An exposed β-strand poses a particular chemical problem: its backbone offers hydrogen bonds that water can satisfy as readily as a protein can. A binder has to pair with that backbone while also accommodating the mixture of greasy, polar and acidic side chains around it. The target here, a DUF3244 domain-containing protein from Bacteroidales, presents such a site.

Target sequence: MKTKLLTLLMLFGLFSPLSVYGDNVPTKGEWHDDYYRSVTPAPPTVSIDGNLLSIHFIDALDDLTVQVVNEQGAILYNEVVSGEAGECVSISLDQAGTGCFYLVLEHRLGQLTGDFIIQNN

The starting design is a minibinder of 84 residues: DYFNTTITFEDGRIAQIVYRARGAGEIHELALRIAEALNEARRNGATREEVIEVLERLRAEFPRVELESIESEGNTLRARFRLQ

Computed backbone of the complex, before any changes:
Amino acid sequence: MKTKLLTLLMLFGLFSPLSVYGDNVPTKGEWHDDYYRSVTPAPPTVSIDGNLLSIHFIDALDDLTVQVVNEQGAILYNEVVSGEAGECVSISLDQAGTGCFYLVLEHRLGQLTGDFIIQNN
Amino acid sequence: DYFNTTITFEDGRIAQIVYRARGAGEIHELALRIAEALNEARRNGATREEVIEVLERLRAEFPRVELESIESEGNTLRARFRLQ
Repeated sequence: MKTKLLTLLMLFGLFSPLSVYGDNVPTKGEWHDDYYRSVTPAPPTVSIDGNLLSIHFIDALDDLTVQVVNEQGAILYNEVVSGEAGECVSISLDQAGTGCFYLVLEHRLGQLTGDFIIQNN
Repeated sequence: DYFNTTITFEDGRIAQIVYRARGAGEIHELALRIAEALNEARRNGATREEVIEVLERLRAEFPRVELESIESEGNTLRARFRLQ
């Protein structure tokens, strides 16, 4: 298991030590500010390592709403987070249990959603 | 390079742990050790004082990392680490 995880991280993380933090959580949705600017800050990327959910800020973002819910719709995390370029904000979901979880990132630039699995034992 | 830990307590037990980090090397290695230790402390019902002891003990294993502050405010404990 650790060997597969390490291989996947190297392929995805461009061999950066800071980008080797668990499995990528792909997100999808809208992220744009087309009407007013020629350059839009990059969306953050997300990874899951066991029960540690990490949000990797590429560019600085203010007022990012981070919401994590389980399959039953219970909210496990719901906070407004700001981050600097290159900063990683990590949330411990140790008490969330195992199973499938949904992530919603909301910002004035758009909304991104993803899903991940926590499997501990 | 830094690593900051914010721990929220409810009814004397750890309710939420959030990390904020930037950097590599020793600060990253300390962060991994702290994350693992705090998950165990949470499962064991650690008190605020026990959490502080864990943080100070782990930092001592990394002499090039400075513990800038441990601040207790209301139900929140914030520890800030910086690579010298």

All the structures and effects described here are computed, from an assessment of the interface in predicted complexes, and none is measured.

At the start, the binder's second strand lies alongside the target, with binder Ile17, Tyr19 and Ala21 making backbone hydrogen bonds to target Ser92, Ser90 and Cys88, respectively. The binder's first strand and first helix supply further contacts. Each design below is built on, and compared with, the best one so far, called the working design. Mutations always refer to the binder.

Tyr19→Phe, in the second strand, is predicted to be harmless. Either ring rests against target Leu52 and Ser90, and the backbone hydrogen bond to Ser90 remains. The two residues differ only by a hydroxyl group, which seems to contribute little here. With nothing gained, the working design keeps tyrosine.

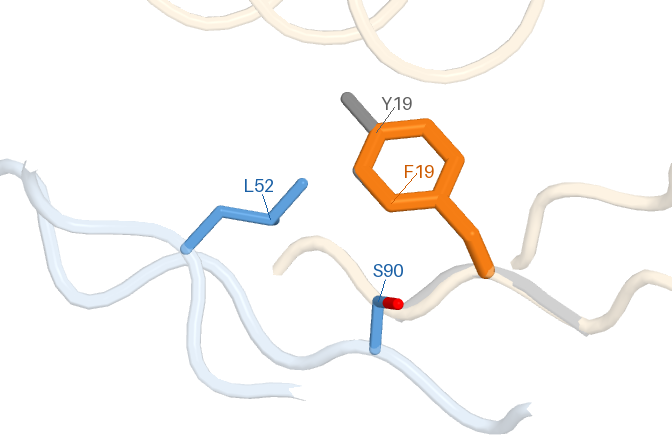
Tyr19→Phe, with the old side chain in gray, the new one in orange, and target Leu52 and Ser90 in blue. In every panel, a dashed line is a polar contact in that particular model; the description keeps to bonds found in a majority of the models.

Gly23→Ile, in the loop after that strand, leaves computed binding about the same. Glycine has no persistent contact with the target, and isoleucine only grazes target Tyr21. Elsewhere, binder Val18 meets target Tyr77 and binder His28 meets target Val20, but these extra contacts bring no clear advantage, and glycine stays.

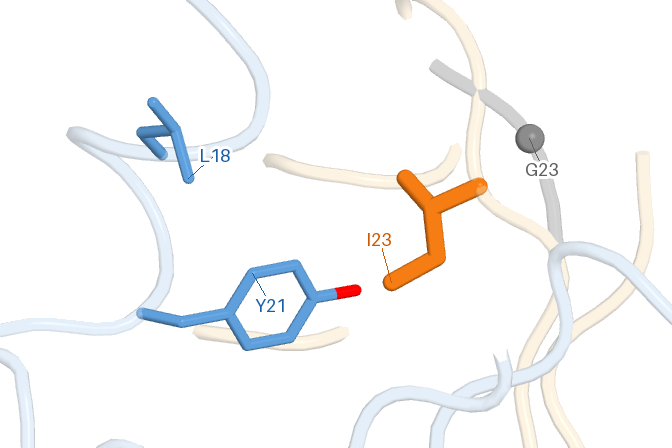
Gly23→Ile, shown with target Leu18 and Tyr21.

Ala21→Gln, in the second strand, is predicted to improve binding. The backbone still pairs with target Cys88, while the longer side chain now donates or accepts a hydrogen bond at target Tyr21. Contacts also form between binder Val18 and target Tyr77, and between binder His28 and target Val20. A plausible reading is that glutamine reaches surface that alanine's methyl group cannot. Gln21 enters the working design.

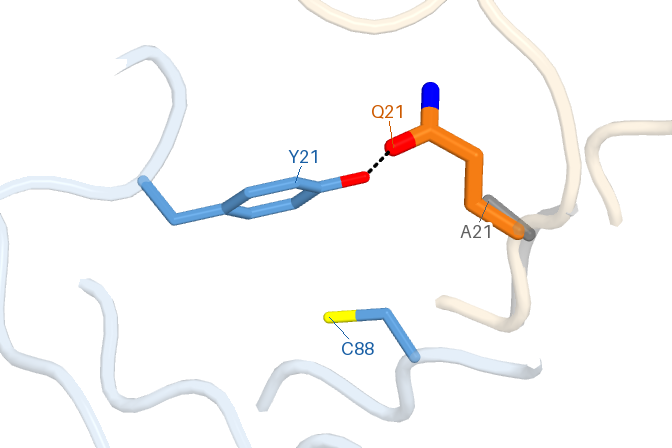
Ala21→Gln, shown with target Tyr21 and Cys88.

Val18→Ile/Gln21→Ala, both in the second strand, gives a poorer predicted binder. Isoleucine keeps valine's contact with target Tyr77 and adds one with Ile91, whereas alanine gives up the hydrogen bond to target Tyr21 and retains only its backbone pairing. Undoing the previous gain is the likely cause, although this pair alone cannot separate the two effects. Neither mutation is kept.

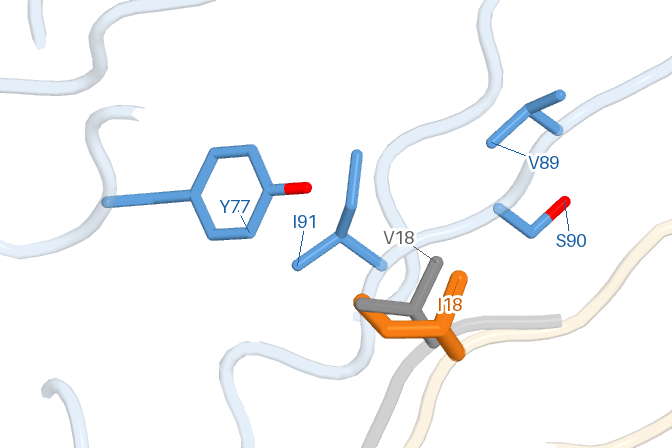
Val18→Ile, shown with target Tyr77, Val89, Ser90 and Ile91.

Val18→Trp/Arg20→Leu, on the same strand, is predicted to impair binding severely. In the working design, Val18 touches target Tyr77, while Arg20 forms a salt bridge with target Glu87, hydrogen-bonds to the backbone of Ser82 and lies against Val89. The mutant cannot be placed reliably on the target, so its contacts are unknown. Leucine's lack of polar groups, tryptophan's bulk, or both could be responsible. The pair is discarded.

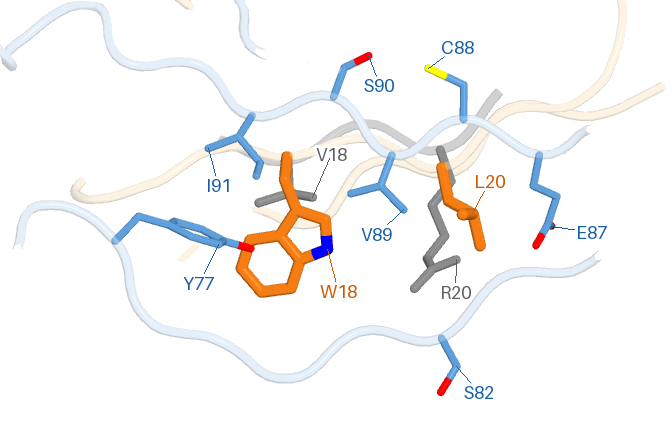
Val18→Trp/Arg20→Leu, with target residues including Tyr77, Ser82, Glu87 and Val89.

With Gln16→Asn, earlier in the second strand, computed binding goes down. Glutamine lies against the ring of target Tyr77, which asparagine scarcely reaches. Both carry an amide, but asparagine is shorter by a methylene group, so the loss probably reflects reach. The working design retains Gln16.

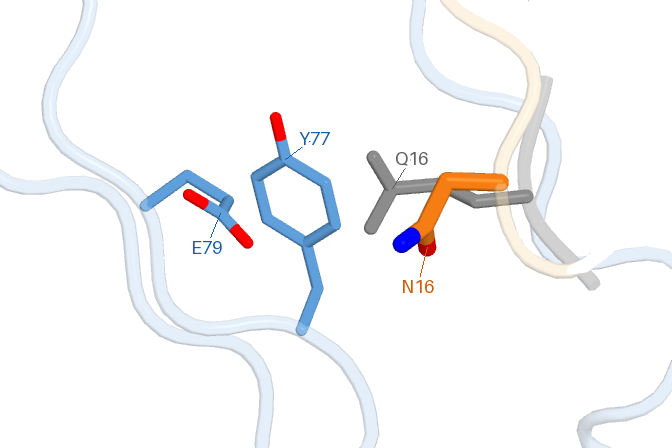
Gln16→Asn, shown with target Tyr77 and Glu79.

Tyr2→Ile, in the first strand, is predicted to destabilize the complex greatly. Tyrosine both leans on target Glu87 and hydrogen-bonds to it, while isoleucine makes no lasting contact with the target. A short, branched hydrocarbon has neither the length nor the hydroxyl to engage that carboxylate, which may explain the cost. Tyr2 stays.

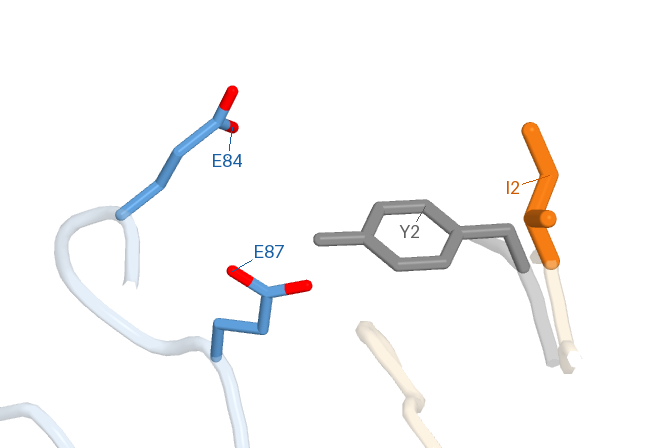
Tyr2→Ile, shown with target Glu84 and Glu87.

Arg42→Tyr, in the first helix, is predicted to be harmful. Arginine contacts target Gln95, and tyrosine spreads over Ser92 and Asp94 as well, but binder Val18 loses touch with target Tyr77. That loss, or the removal of a positive charge near the acidic Asp94, may outweigh the ring's broader footprint. Arginine is retained.

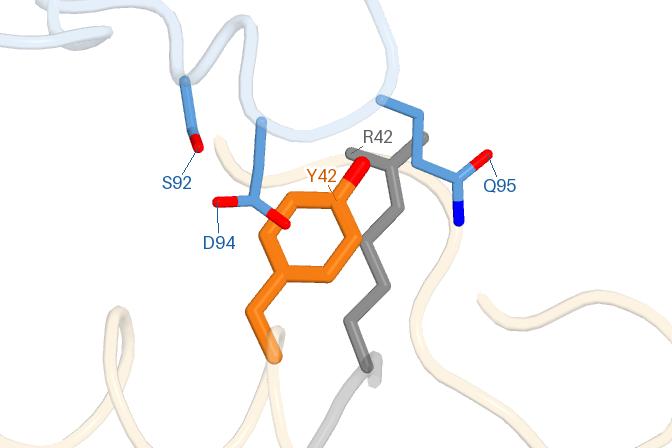
Arg42→Tyr, shown with target Ser92, Asp94 and Gln95.

His28→Gln, near the beginning of that helix, makes little difference to computed binding. The histidine ring sits against target Val20 and Tyr21, and glutamine merely brushes them. Since loosening this contact costs so little, it appears to be a minor part of the interface. The working design is unchanged.

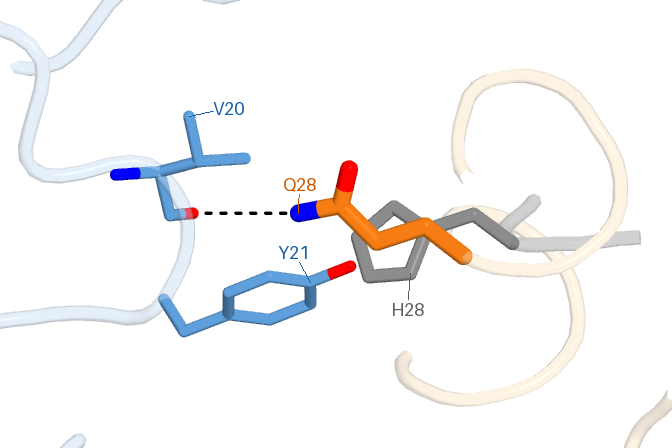
His28→Gln, shown with target Val20 and Tyr21.

Ile34→Thr/Asn39→Ser, both in the first helix, yields a better predicted binder. Position 34 has no sustained target contact with either residue. At position 39, asparagine hydrogen-bonds to target Ser92 and touches Asp94, whereas serine hydrogen-bonds to Asp94 itself. The salt bridge to Asp94 also passes from binder Arg43 to Arg42. A smaller residue at 39 may let the helix settle more favorably here, though an indirect effect of Thr34 cannot be excluded. Both mutations are carried forward.

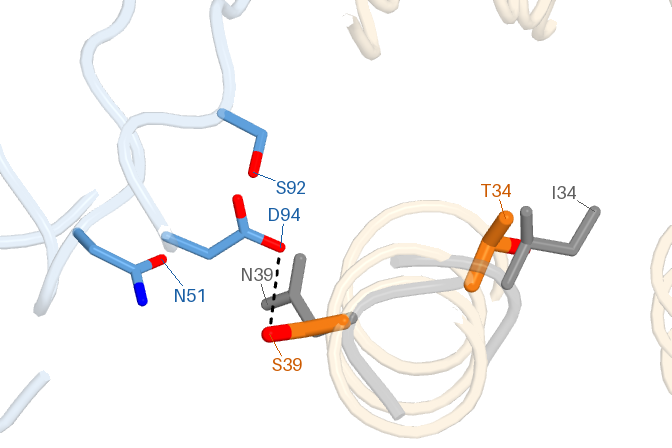
Ile34→Thr/Asn39→Ser, shown with target Asn51, Ser92 and Asp94.

Ala31→Lys, in the same helix, is predicted to stabilize the complex. Alanine makes no regular contact, but lysine is long enough to hydrogen-bond to target Ser90. Binder Gln21 also comes to rest against target Cys88, and binder Ala35 against target Leu52. The helix now seems to reinforce the strand pairing by engaging the same stretch of the target. Lys31 joins the working design.

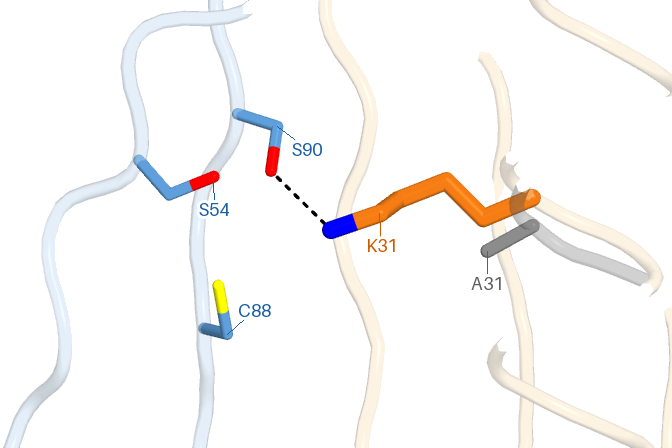
Ala31→Lys, shown with target Ser54, Cys88 and Ser90.

Ser39→Ala is predicted to be neutral. Alanine cannot make serine's side-chain hydrogen bond to target Asp94, yet it remains in contact with that residue. The bond therefore looks dispensable, and any part that position 39 plays in the earlier gain may owe more to small size. Serine remains in the working design.

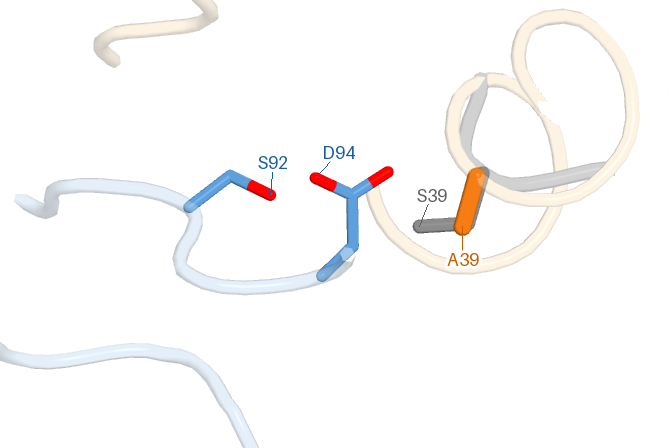
Ser39→Ala, shown with target Ser92 and Asp94.

Val18→Ile, now on its own, leaves predicted binding essentially level. Isoleucine again adds target Ile91 to the contact with Tyr77, but binder Tyr2 no longer lies against target Glu87, nor binder Gln16 against Tyr77. These changes may offset each other. Although the background now differs, the result supports Gln21→Ala as the harmful half of the earlier pair. Valine stays.

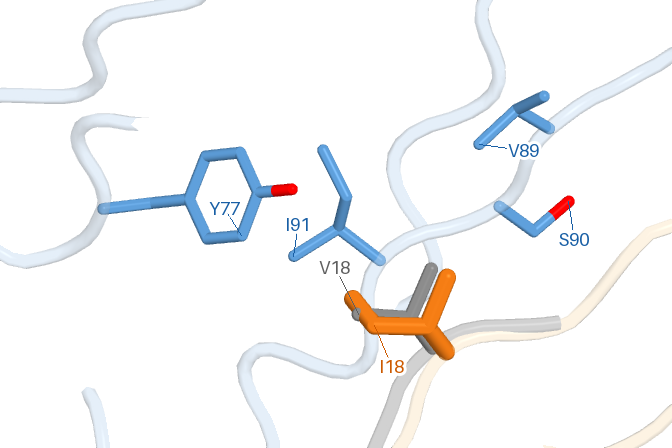
Val18→Ile, with target Tyr77, Val89, Ser90 and Ile91 drawn.

Tyr19→Leu is neither a better nor a poorer predicted binder. Leucine preserves the backbone hydrogen bond and the contact with target Ser90 but no longer reaches Leu52. Binder Ile17 gains packing against target Ser92, while binder Val18 and Arg42 lose theirs against target Tyr77 and Asp94, respectively. Taken with the phenylalanine result, this suggests that backbone pairing matters more here than an aromatic ring. Leucine is not adopted.

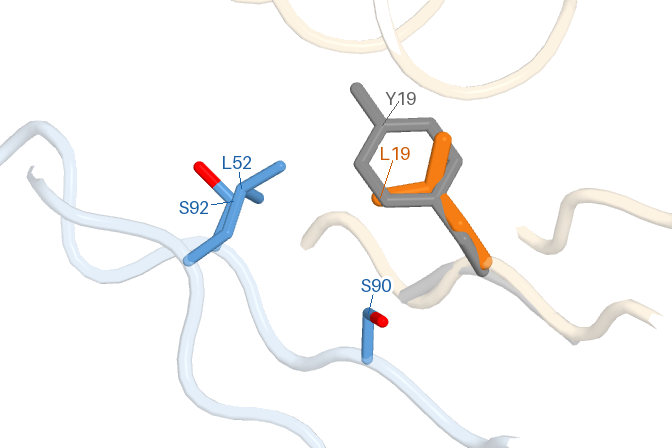
Tyr19→Leu, shown with target Leu52, Ser90 and Ser92.

With Gln21→Met, computed binding holds steady. In the current working design, glutamine lies against target Cys88; methionine leans on target Tyr21 instead, and both keep the backbone bond to Cys88. Because a nonpolar chain of similar length does as well, glutamine's advantage over alanine probably lies in reach more than in its amide. Gln21 is kept.

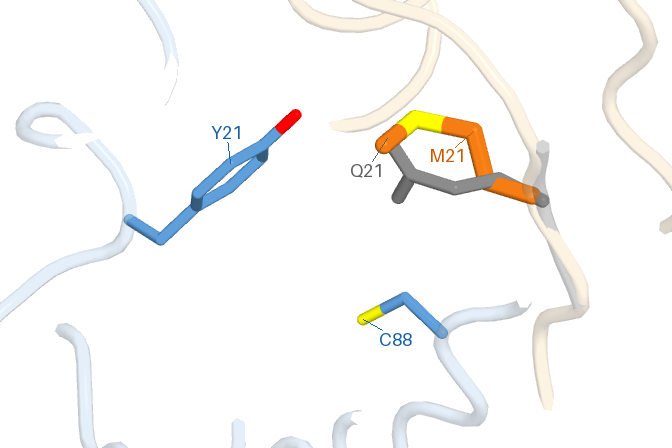
Gln21→Met, shown with target Tyr21 and Cys88.

Ala15→Gly, in the second strand, is predicted to be harmless. Neither residue engages the target consistently. Next door, binder Gln16 picks up a hydrogen bond to target Glu79, while packing is lost between binder Tyr2 and target Glu87 and between binder Gln21 and target Cys88. The exchange offers no net benefit, so alanine stays.

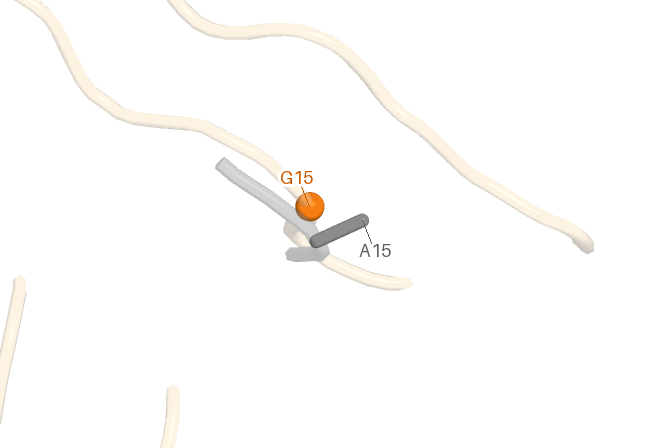
Ala15→Gly, with no target residue near enough to be drawn.

Phe3→Leu/Glu29→Arg, in the first strand and first helix respectively, has no appreciable effect on computed binding. Neither position holds a contact with the target before or after, which may be why even a charge reversal is tolerated. Binder Gln21 loses its packing against target Cys88 without evident cost. The pair is not carried forward.

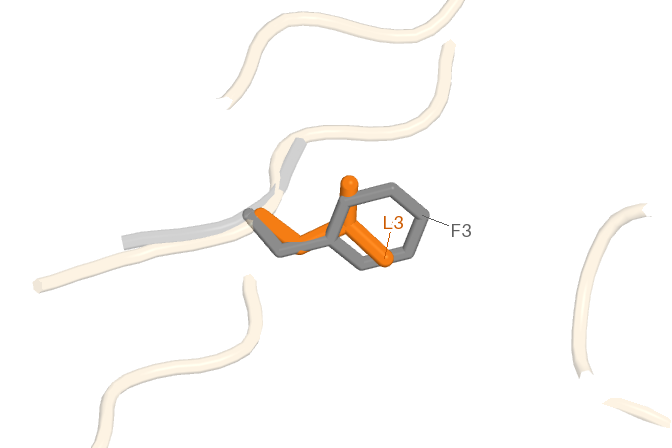
Phe3→Leu, with no target residue close enough to appear.

Val18→Tyr is predicted to impair binding. Valine's contact with target Tyr77 disappears, and the new ring only skims target Ser90 and Ile91. Binder Gln16 also parts from Tyr77. Given that isoleucine is tolerated, this spot seems to suit a compact, branched side chain better than a large aromatic one. The tryptophan design fits that view, though it also lacks Arg20. Val18 is retained.

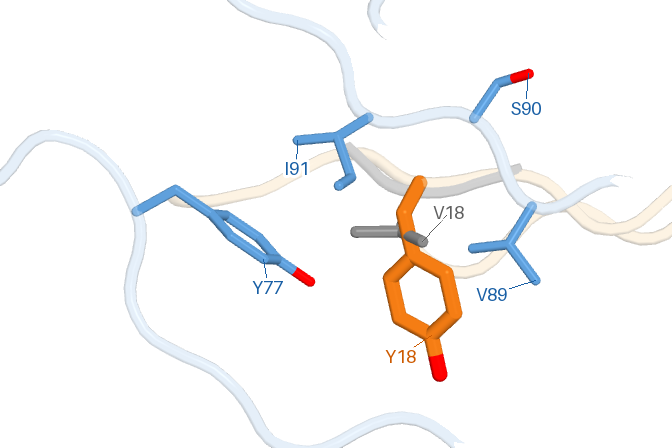
Val18→Tyr, shown with target Tyr77, Val89, Ser90 and Ile91.

Gln16→Met gives a comparable predicted binder. Methionine lies against target Tyr77 as glutamine does. Asparagine keeps the amide and does worse, while methionine keeps the length and does as well, so reaching the ring appears to be what counts. The working design keeps glutamine.

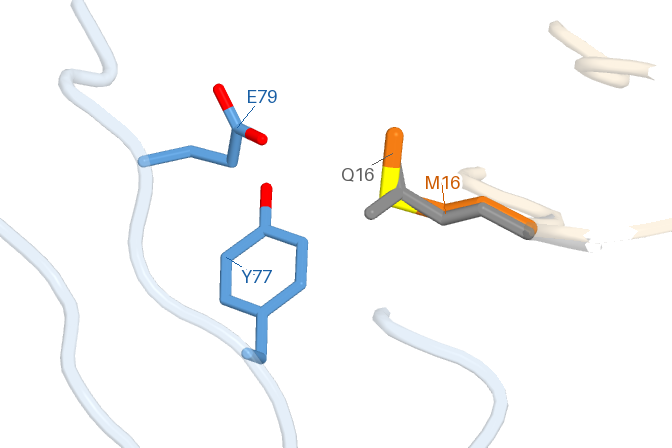
Gln16→Met, shown with target Tyr77 and Glu79.

The best design overall carries Ala21→Gln/Ala31→Lys/Ile34→Thr/Asn39→Ser. It is a far better predicted binder than the starting design, and its interface is modelled with confidence.

Final sequence: DYFNTTITFEDGRIAQIVYRQRGAGEIHELKLRTAEALSEARRNGATREEVIEVLERLRAEFPRVELESIESEGNTLRARFRLQ

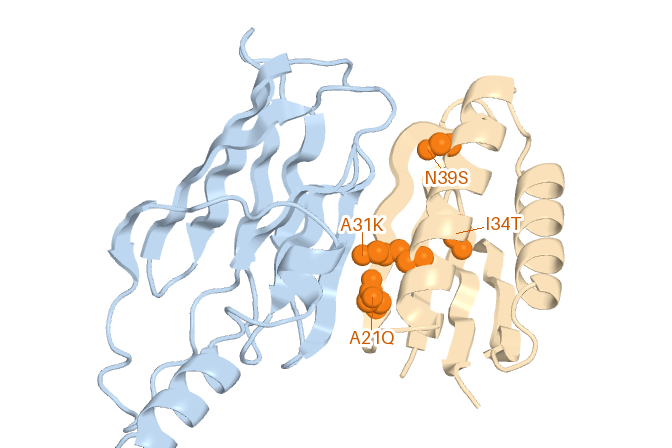
The whole final complex, with the target in pale blue, the binder in pale orange, and the side chains that differ from the start as orange spheres.

For this target, the predictions favor a binder strand whose positions 17, 19 and 21 pair with the backbone of target Ser92, Ser90 and Cys88. Along that strand, they favor a long side chain such as glutamine or methionine at 16 and 21, and valine or isoleucine at 18 beside target Tyr77. Position 19 accepts tyrosine, phenylalanine or leucine. Around target Glu87, the preferred arrangement has binder Tyr2 supplying a hydrogen bond and Arg20 a salt bridge, although only Tyr2 is tested on its own.

On the binder's helix, the predictions favor lysine at 31 to reach target Ser90, arginine at 42 beside target Asp94 and Gln95, and a small residue at 39, whose benefit is seen only together with Thr34. The changes to avoid are shortening position 16 or 21, putting a bulky aromatic ring at 18, and trading Tyr2 or Arg42 for residues that lack the hydrogen-bonding group or positive charge suited to the target's nearby carboxylates.